The target is a carrier domain-containing protein from Actinomycetes, and the sequence used here may be only one domain of it. Carrier domains are small helical proteins that hold pathway intermediates on a flexible arm attached to a conserved serine.

Target sequence: MGTSTENASVEQQLLSFLEERTKTPWTPDRDLFADGGLSSLFAMELVVHLESTYDIMVAGPDLQLTNFRTVNAMVAMVDRLRQAAGE

The binder is an 85-residue minibinder built from helices.

Starting binder sequence: MPLFFIELEELLNDENFIEDILDGFAEFREETGGNPEEFIEAFKEALEEVAEEAKENPDISAEELETLMKRKIKEMLEEIKEKKQ

The site on the target begins with a loop, F33 to S39, and runs into a helix from S40 to E51. A second loop, around M57 and V58, and a second helix, from G60 to R69, complete it. The surface is mixed: M44, V47, V48, L63 and L65 are greasy, S39 and S40 are small and polar, and E45, E51 and R69 are charged. The binder covers it mainly with its helix 2, helped by the end of helix 1 and by helix 3.

Each round placed one or two substitutions on the parent sequence, the best design so far, and they were carried forward only if predicted binding improved. Structures and binding effects alike are computed estimates, and none has been tested in the laboratory.

## Round 1: L12→I

Binder L12, at the end of helix 1, shared a backbone-to-backbone hydrogen bond with target S40. With L12→I, predicted binding was essentially unchanged, and the parent sequence stayed. I12 kept that bond, added another from its backbone to S40, and touched S39. The contact here probably depends more on the backbone than on the side chain.

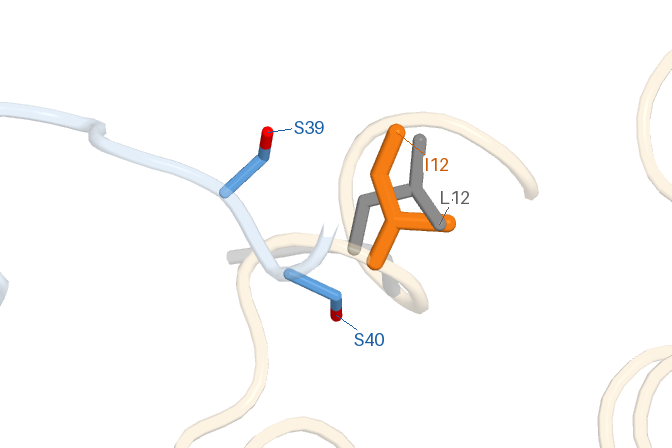
L12→I beside target S39 and S40, with the old side chain in gray, the new one in orange and the target in blue. In every panel, a dashed line is a polar contact in that particular model; the description keeps to bonds found in a majority of the models.

## Round 2: I18→V and R29→P

Both residues are in helix 2. I18 packed against target F33, S39, S40 and L65, while R29 formed a salt bridge with E51 and a hydrogen bond to the backbone of V58. Together, the substitutions sharply reduced predicted binding. The model no longer settled on a reliable placement, so no new contacts can be read. Proline disfavors the middle of a helix and carries no charge for E51, but this pair cannot show which change did the harm.

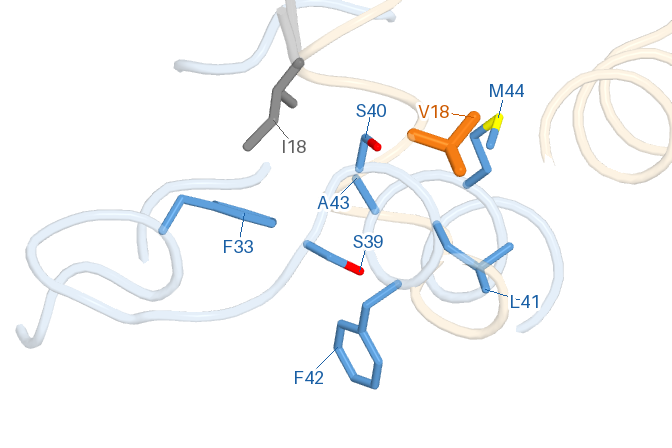
I18→V laid onto the parent's pose, near target F33, S39, S40 and M44.

## Round 3: R29→G

This substitution removed the R29 side chain alone, and with it the salt bridge to target E51 and the hydrogen bond to V58. Predicted binding was again greatly reduced, with no dependable placement of the binder. Glycine has no side chain to offer E51 a positive charge, which is the likeliest reason for the loss.

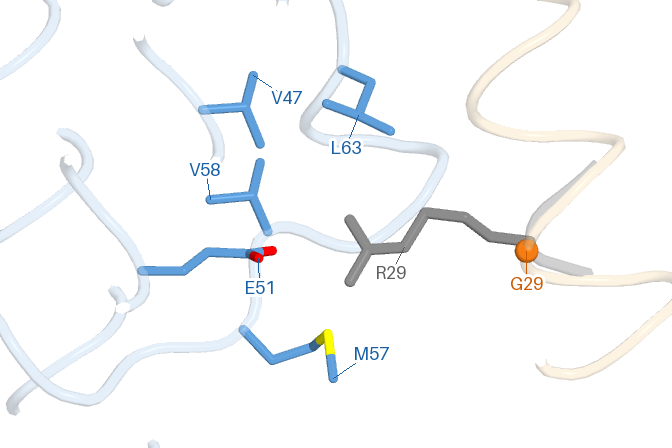
R29→G laid onto the parent's pose, near target E51, M57 and V58.

## Round 4: L22→E and A26→S

On helix 2, L22 lay against target L63, Q64 and L65, and A26 against G60 and L63. The double substitution is expected to be a much weaker binder, and the model found no trustworthy pose. Both changes put polarity against a largely greasy patch, and the glutamate adds a charge as well. Their separate contributions remain unknown.

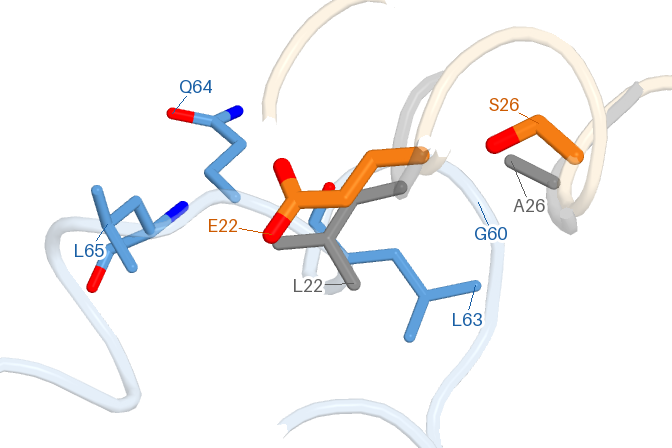
L22→E and A26→S laid onto the parent's pose, near target G60, L63, Q64 and L65.

## Round 5: F17→Q

F17, near the start of helix 2, rested its ring on target S40. Replacing it with glutamine reduced predicted binding. Q17 only grazed S40, and a polar side chain probably makes a poorer cover there than the large nonpolar ring.

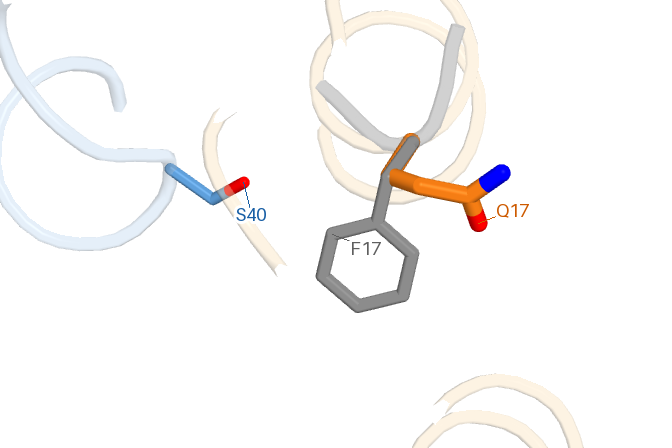
F17→Q beside target S40.

## Round 6: L12→T

Position 12 came up again, still with leucine in the parent sequence and its backbone bonded to target S40. Predicted binding was unchanged within the resolution of the ranking. T12 kept the backbone pairing and gained a second backbone hydrogen bond to S40, much as isoleucine had. The side chain again seems to matter little.

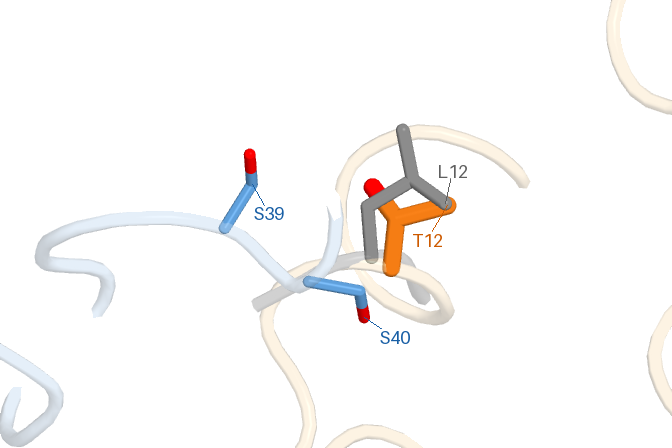
L12→T beside target S39 and S40.

## Round 7: I21→P

I21, in helix 2, packed against target S40 and M44. Proline in its place caused a large predicted loss of binding, and no reliable pose emerged. Proline lacks the backbone hydrogen that helices use for their internal bonding, so a disturbed helix 2 is a plausible cause.

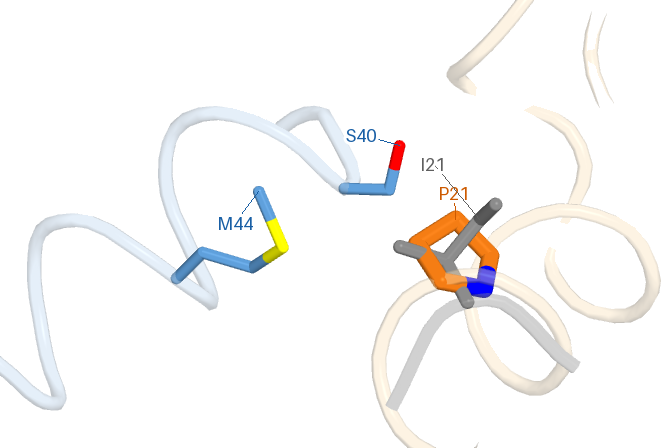
I21→P beside target S40 and M44.

## Round 8: I18→T

I18 still touched target F33, S39, S40 and L65 in the parent sequence. I18→T improved predicted binding, and T18 was carried forward. The threonine kept contact with F33 and S40 and formed a hydrogen bond with S40. Nearby, E15 moved out of reach of L65 and was no longer close to the like-charged D31. A small side chain that can both pack and hydrogen-bond probably suits a serine-lined spot.

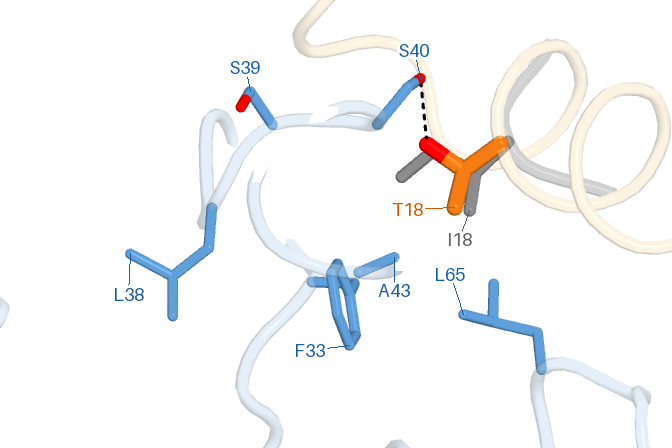
I18→T beside target F33, S39, S40 and L65.

## Round 9: N13→K

N13, at the end of helix 1, made only glancing contact with target G36, G37, L38 and S39. Changing it to lysine is expected to give a stronger binder, so K13 joined T18 in the parent sequence. K13 packed against G36, G37 and S39, while E15 gained contact with F33 and T18 with L65. The longer side chain probably covers more of this glycine-rich loop.

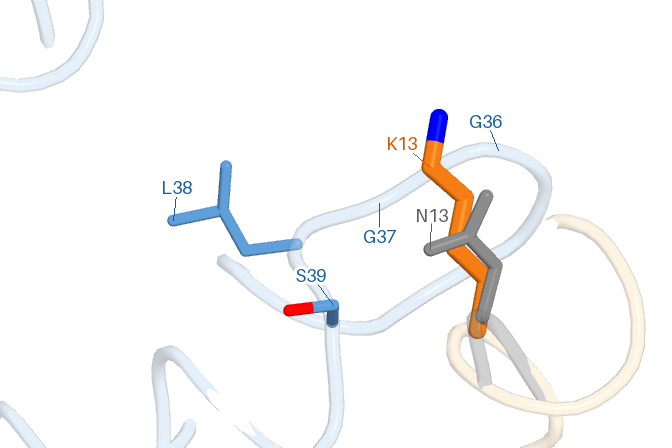
N13→K beside target G36, G37, L38 and S39.

## Round 10: F25→W

In helix 2, F25 sat against target M44 and L63. The tryptophan version is expected to be a weaker binder. W25 kept both contacts and added V47, and binder K44 gained a salt bridge with target E45. However, I21 lost S40, L22 lost L63 and P36 lost V47. The larger ring may have pushed its neighbors out of place.

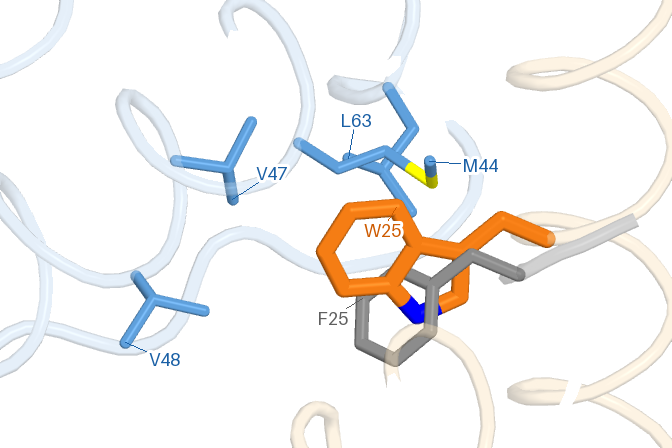
F25→W beside target M44, V47 and L63.

## Round 11: D23→A

D23 lies at the edge of the interface, where it brushed target L63. D23→A left predicted binding about where it was, and the parent sequence was kept. A23 had no lasting contact with the target, which fits a position that contributed little in the first place.

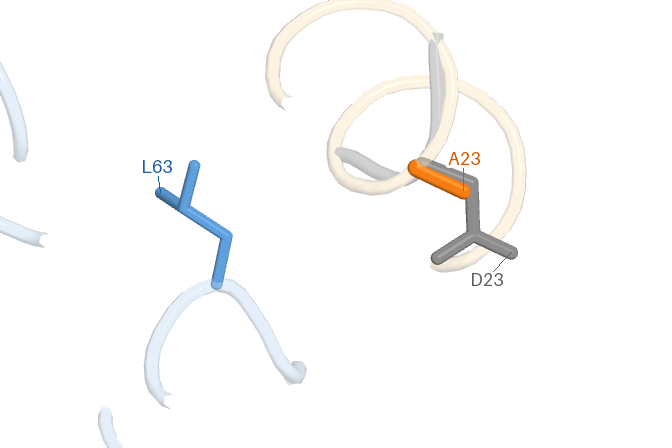
D23→A near target L63.

## Round 12: E15→V

At the start of helix 2, E15 packed against target F33 and L65 and formed a salt bridge with R69. Valine reduced predicted binding. V15 made only light contact with those three residues, and L22 lost its hold on L63. The contacts alone do not show which of these losses mattered.

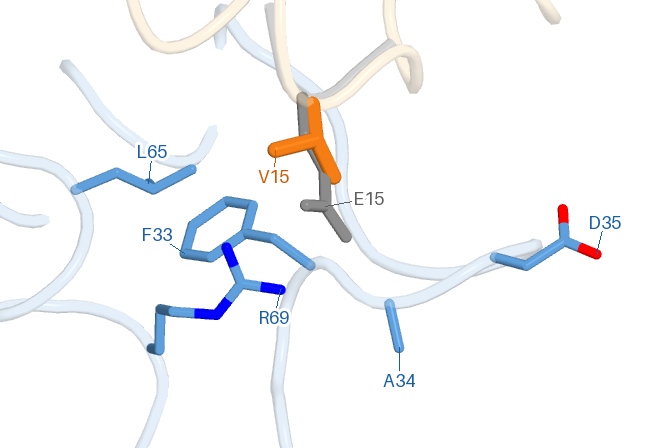
E15→V beside target F33, L65 and R69.

## Round 13: F17→H

The phenylalanine at 17, still resting on target S40, was now exchanged for histidine. Predicted binding fell heavily. H17 barely reached S40, and E15 lost F33, although T18 gained both F33 and a backbone hydrogen bond to S40. Histidine is aromatic but polar, so the spot probably needs a nonpolar ring, not just any ring.

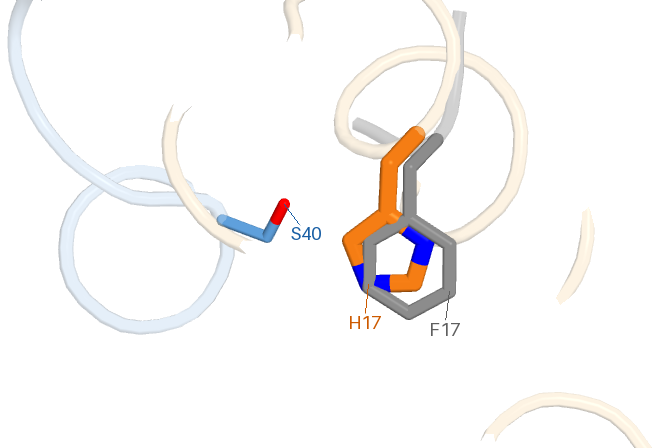
F17→H beside target S40.

## Round 14: R29→T

R29 still paired with target E51 and hydrogen-bonded to the backbone of V58. The threonine variant is expected to be a weaker binder, though the drop was smaller than with glycine. T29 made no stable contact with the target. F25 gained V47, but L22, P36 and E37 each lost a contact. As before, the missing positive charge opposite E51 is the likeliest cause.

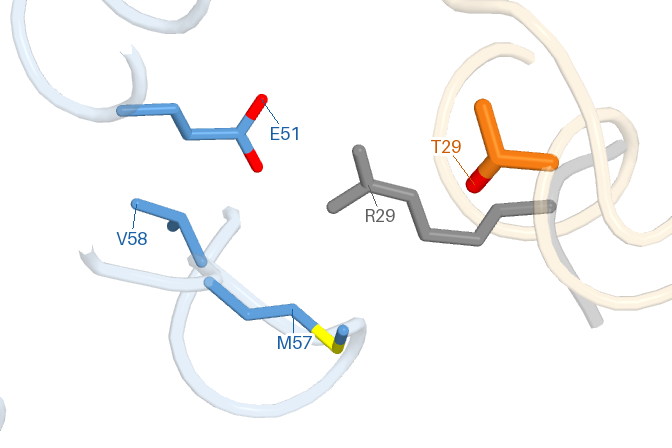
R29→T near target E51, M57 and V58.

## Round 15: A26→L

A26 packed against target L63 from the middle of helix 2. Leucine there greatly reduced predicted binding, even though L26 touched both G60 and L63. Elsewhere, I21 lost S40, L22 lost L63 and P36 lost V47. The fit is probably too tight for a bulkier side chain.

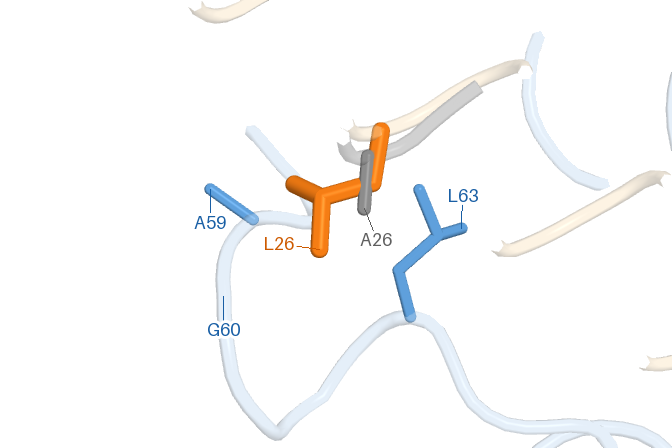
A26→L beside target A59, G60 and L63.

## Round 16: E15→P and G24→I

E15 was still paired with target R69 and packed against F33 and L65, while G24, also in helix 2, made no steady contact with the target. The two substitutions together improved predicted binding, and both P15 and I24 were carried forward. P15 only skimmed F33, A34, D35, L65 and R69, and I24 stayed clear of the target. The salt bridge to R69 is therefore not essential in this setting. Proline is often tolerated in a helix's first turn, but the contacts do not explain the gain, nor can it be assigned to either change.

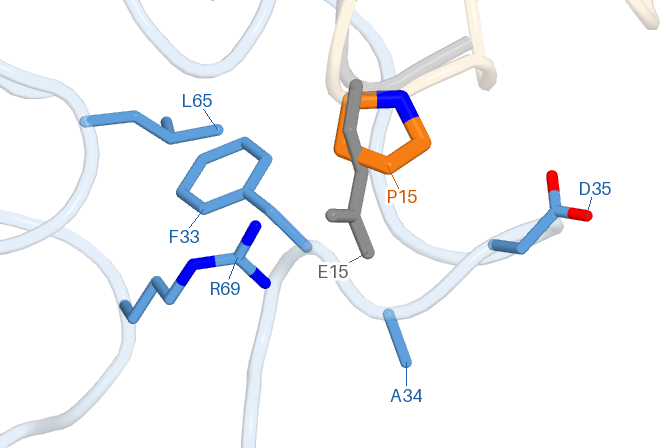
E15→P beside target F33, A34, D35, L65 and R69.

## Round 17: P36→S

P36, at the start of helix 3, packed against target V47, V48 and E51. Serine reduced predicted binding. S36 kept only a light touch on V48, L22 lost L63 and Q64, and R29 lost M57. A smaller, polar side chain is probably a poor match for the two valines.

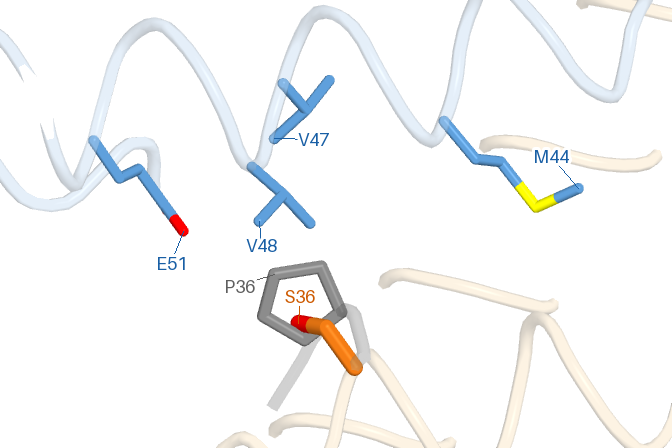
P36→S beside target V47, V48 and E51.

## Round 18: I40→L and A62→E

I40, in helix 3, packed against target M44 and E45, and A62, in helix 4, was away from the interface. With both replaced, predicted binding was unchanged, and neither substitution was kept. L40 touched L41 and E45 instead, while E62 remained clear of the target. One greasy side chain probably stands in for another at position 40.

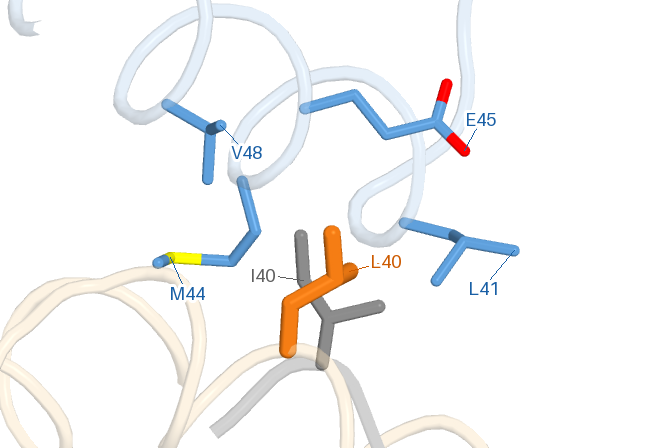
I40→L beside target L41, M44 and E45.

## Round 19: P36→E

P36 was still packed against target V47, V48 and E51. Glutamate caused a large drop in predicted binding. E36 held on to V48 but brought its negative charge close to that of E51, while L22 lost Q64 and E37 lost V48. Repulsion between like charges probably adds to the cost of losing the nonpolar proline.

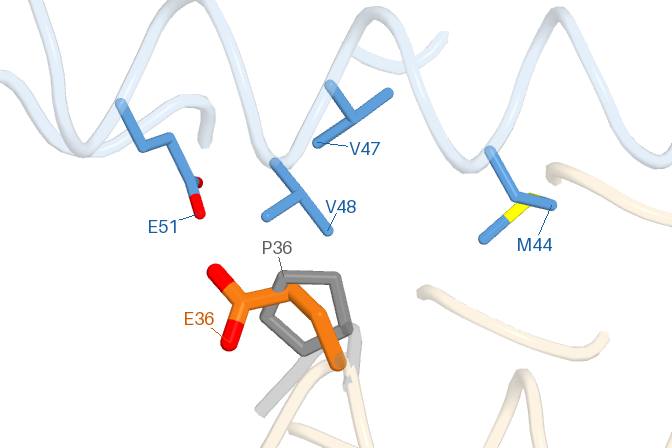
P36→E beside target V47, V48 and E51.

## Where the run ended

The best design is the parent sequence left by round 16, carrying N13→K, E15→P, I18→T and G24→I. It is predicted to bind far better than the starting design.

Final binder sequence: MPLFFIELEELLKDPNFTEDILDIFAEFREETGGNPEEFIEAFKEALEEVAEEAKENPDISAEELETLMKRKIKEMLEEIKEKKQ

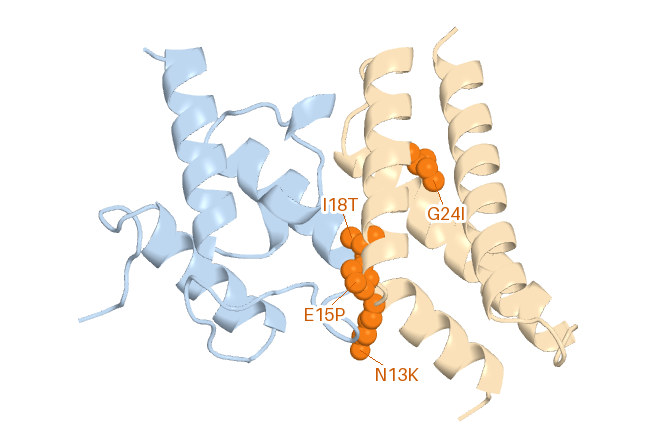
The whole final complex, with the target in pale blue, the binder in pale orange and the side chains that differ from the start as orange spheres.

## What this target wants from a binder

The predictions favor a helix 2 that meets S40 with a nonpolar aromatic ring at 17 and a small side chain at 18 that can hydrogen-bond, as threonine does. Farther along, they favor phenylalanine over tryptophan at 25 and a small residue at 26, where leucine cost a great deal despite touching more of the target.

Arginine at 29 is the clearest charged requirement: it faces E51, and every replacement lowered predicted binding. P36 belongs against V47 and V48, where serine was worse and glutamate, close to E51, much worse. At 13, a long lysine over the G36 to S39 loop is preferred to asparagine.

Other positions look more forgiving. Position 12 accepted leucine, isoleucine or threonine while its backbone stayed bonded to S40, and D23 could become alanine. Leucine at 40 also seemed acceptable, though it was tried only alongside a distant change.

Some lessons remain open. Valine at 15 was unfavorable, yet proline there was part of an improved pair, so the share due to I24 is unknown. Polar changes at 22 and 26 failed only as a pair. Overall, the predictions advise against proline at 21 in helix 2, extra bulk where the helices fit closely, and negative charge near E51.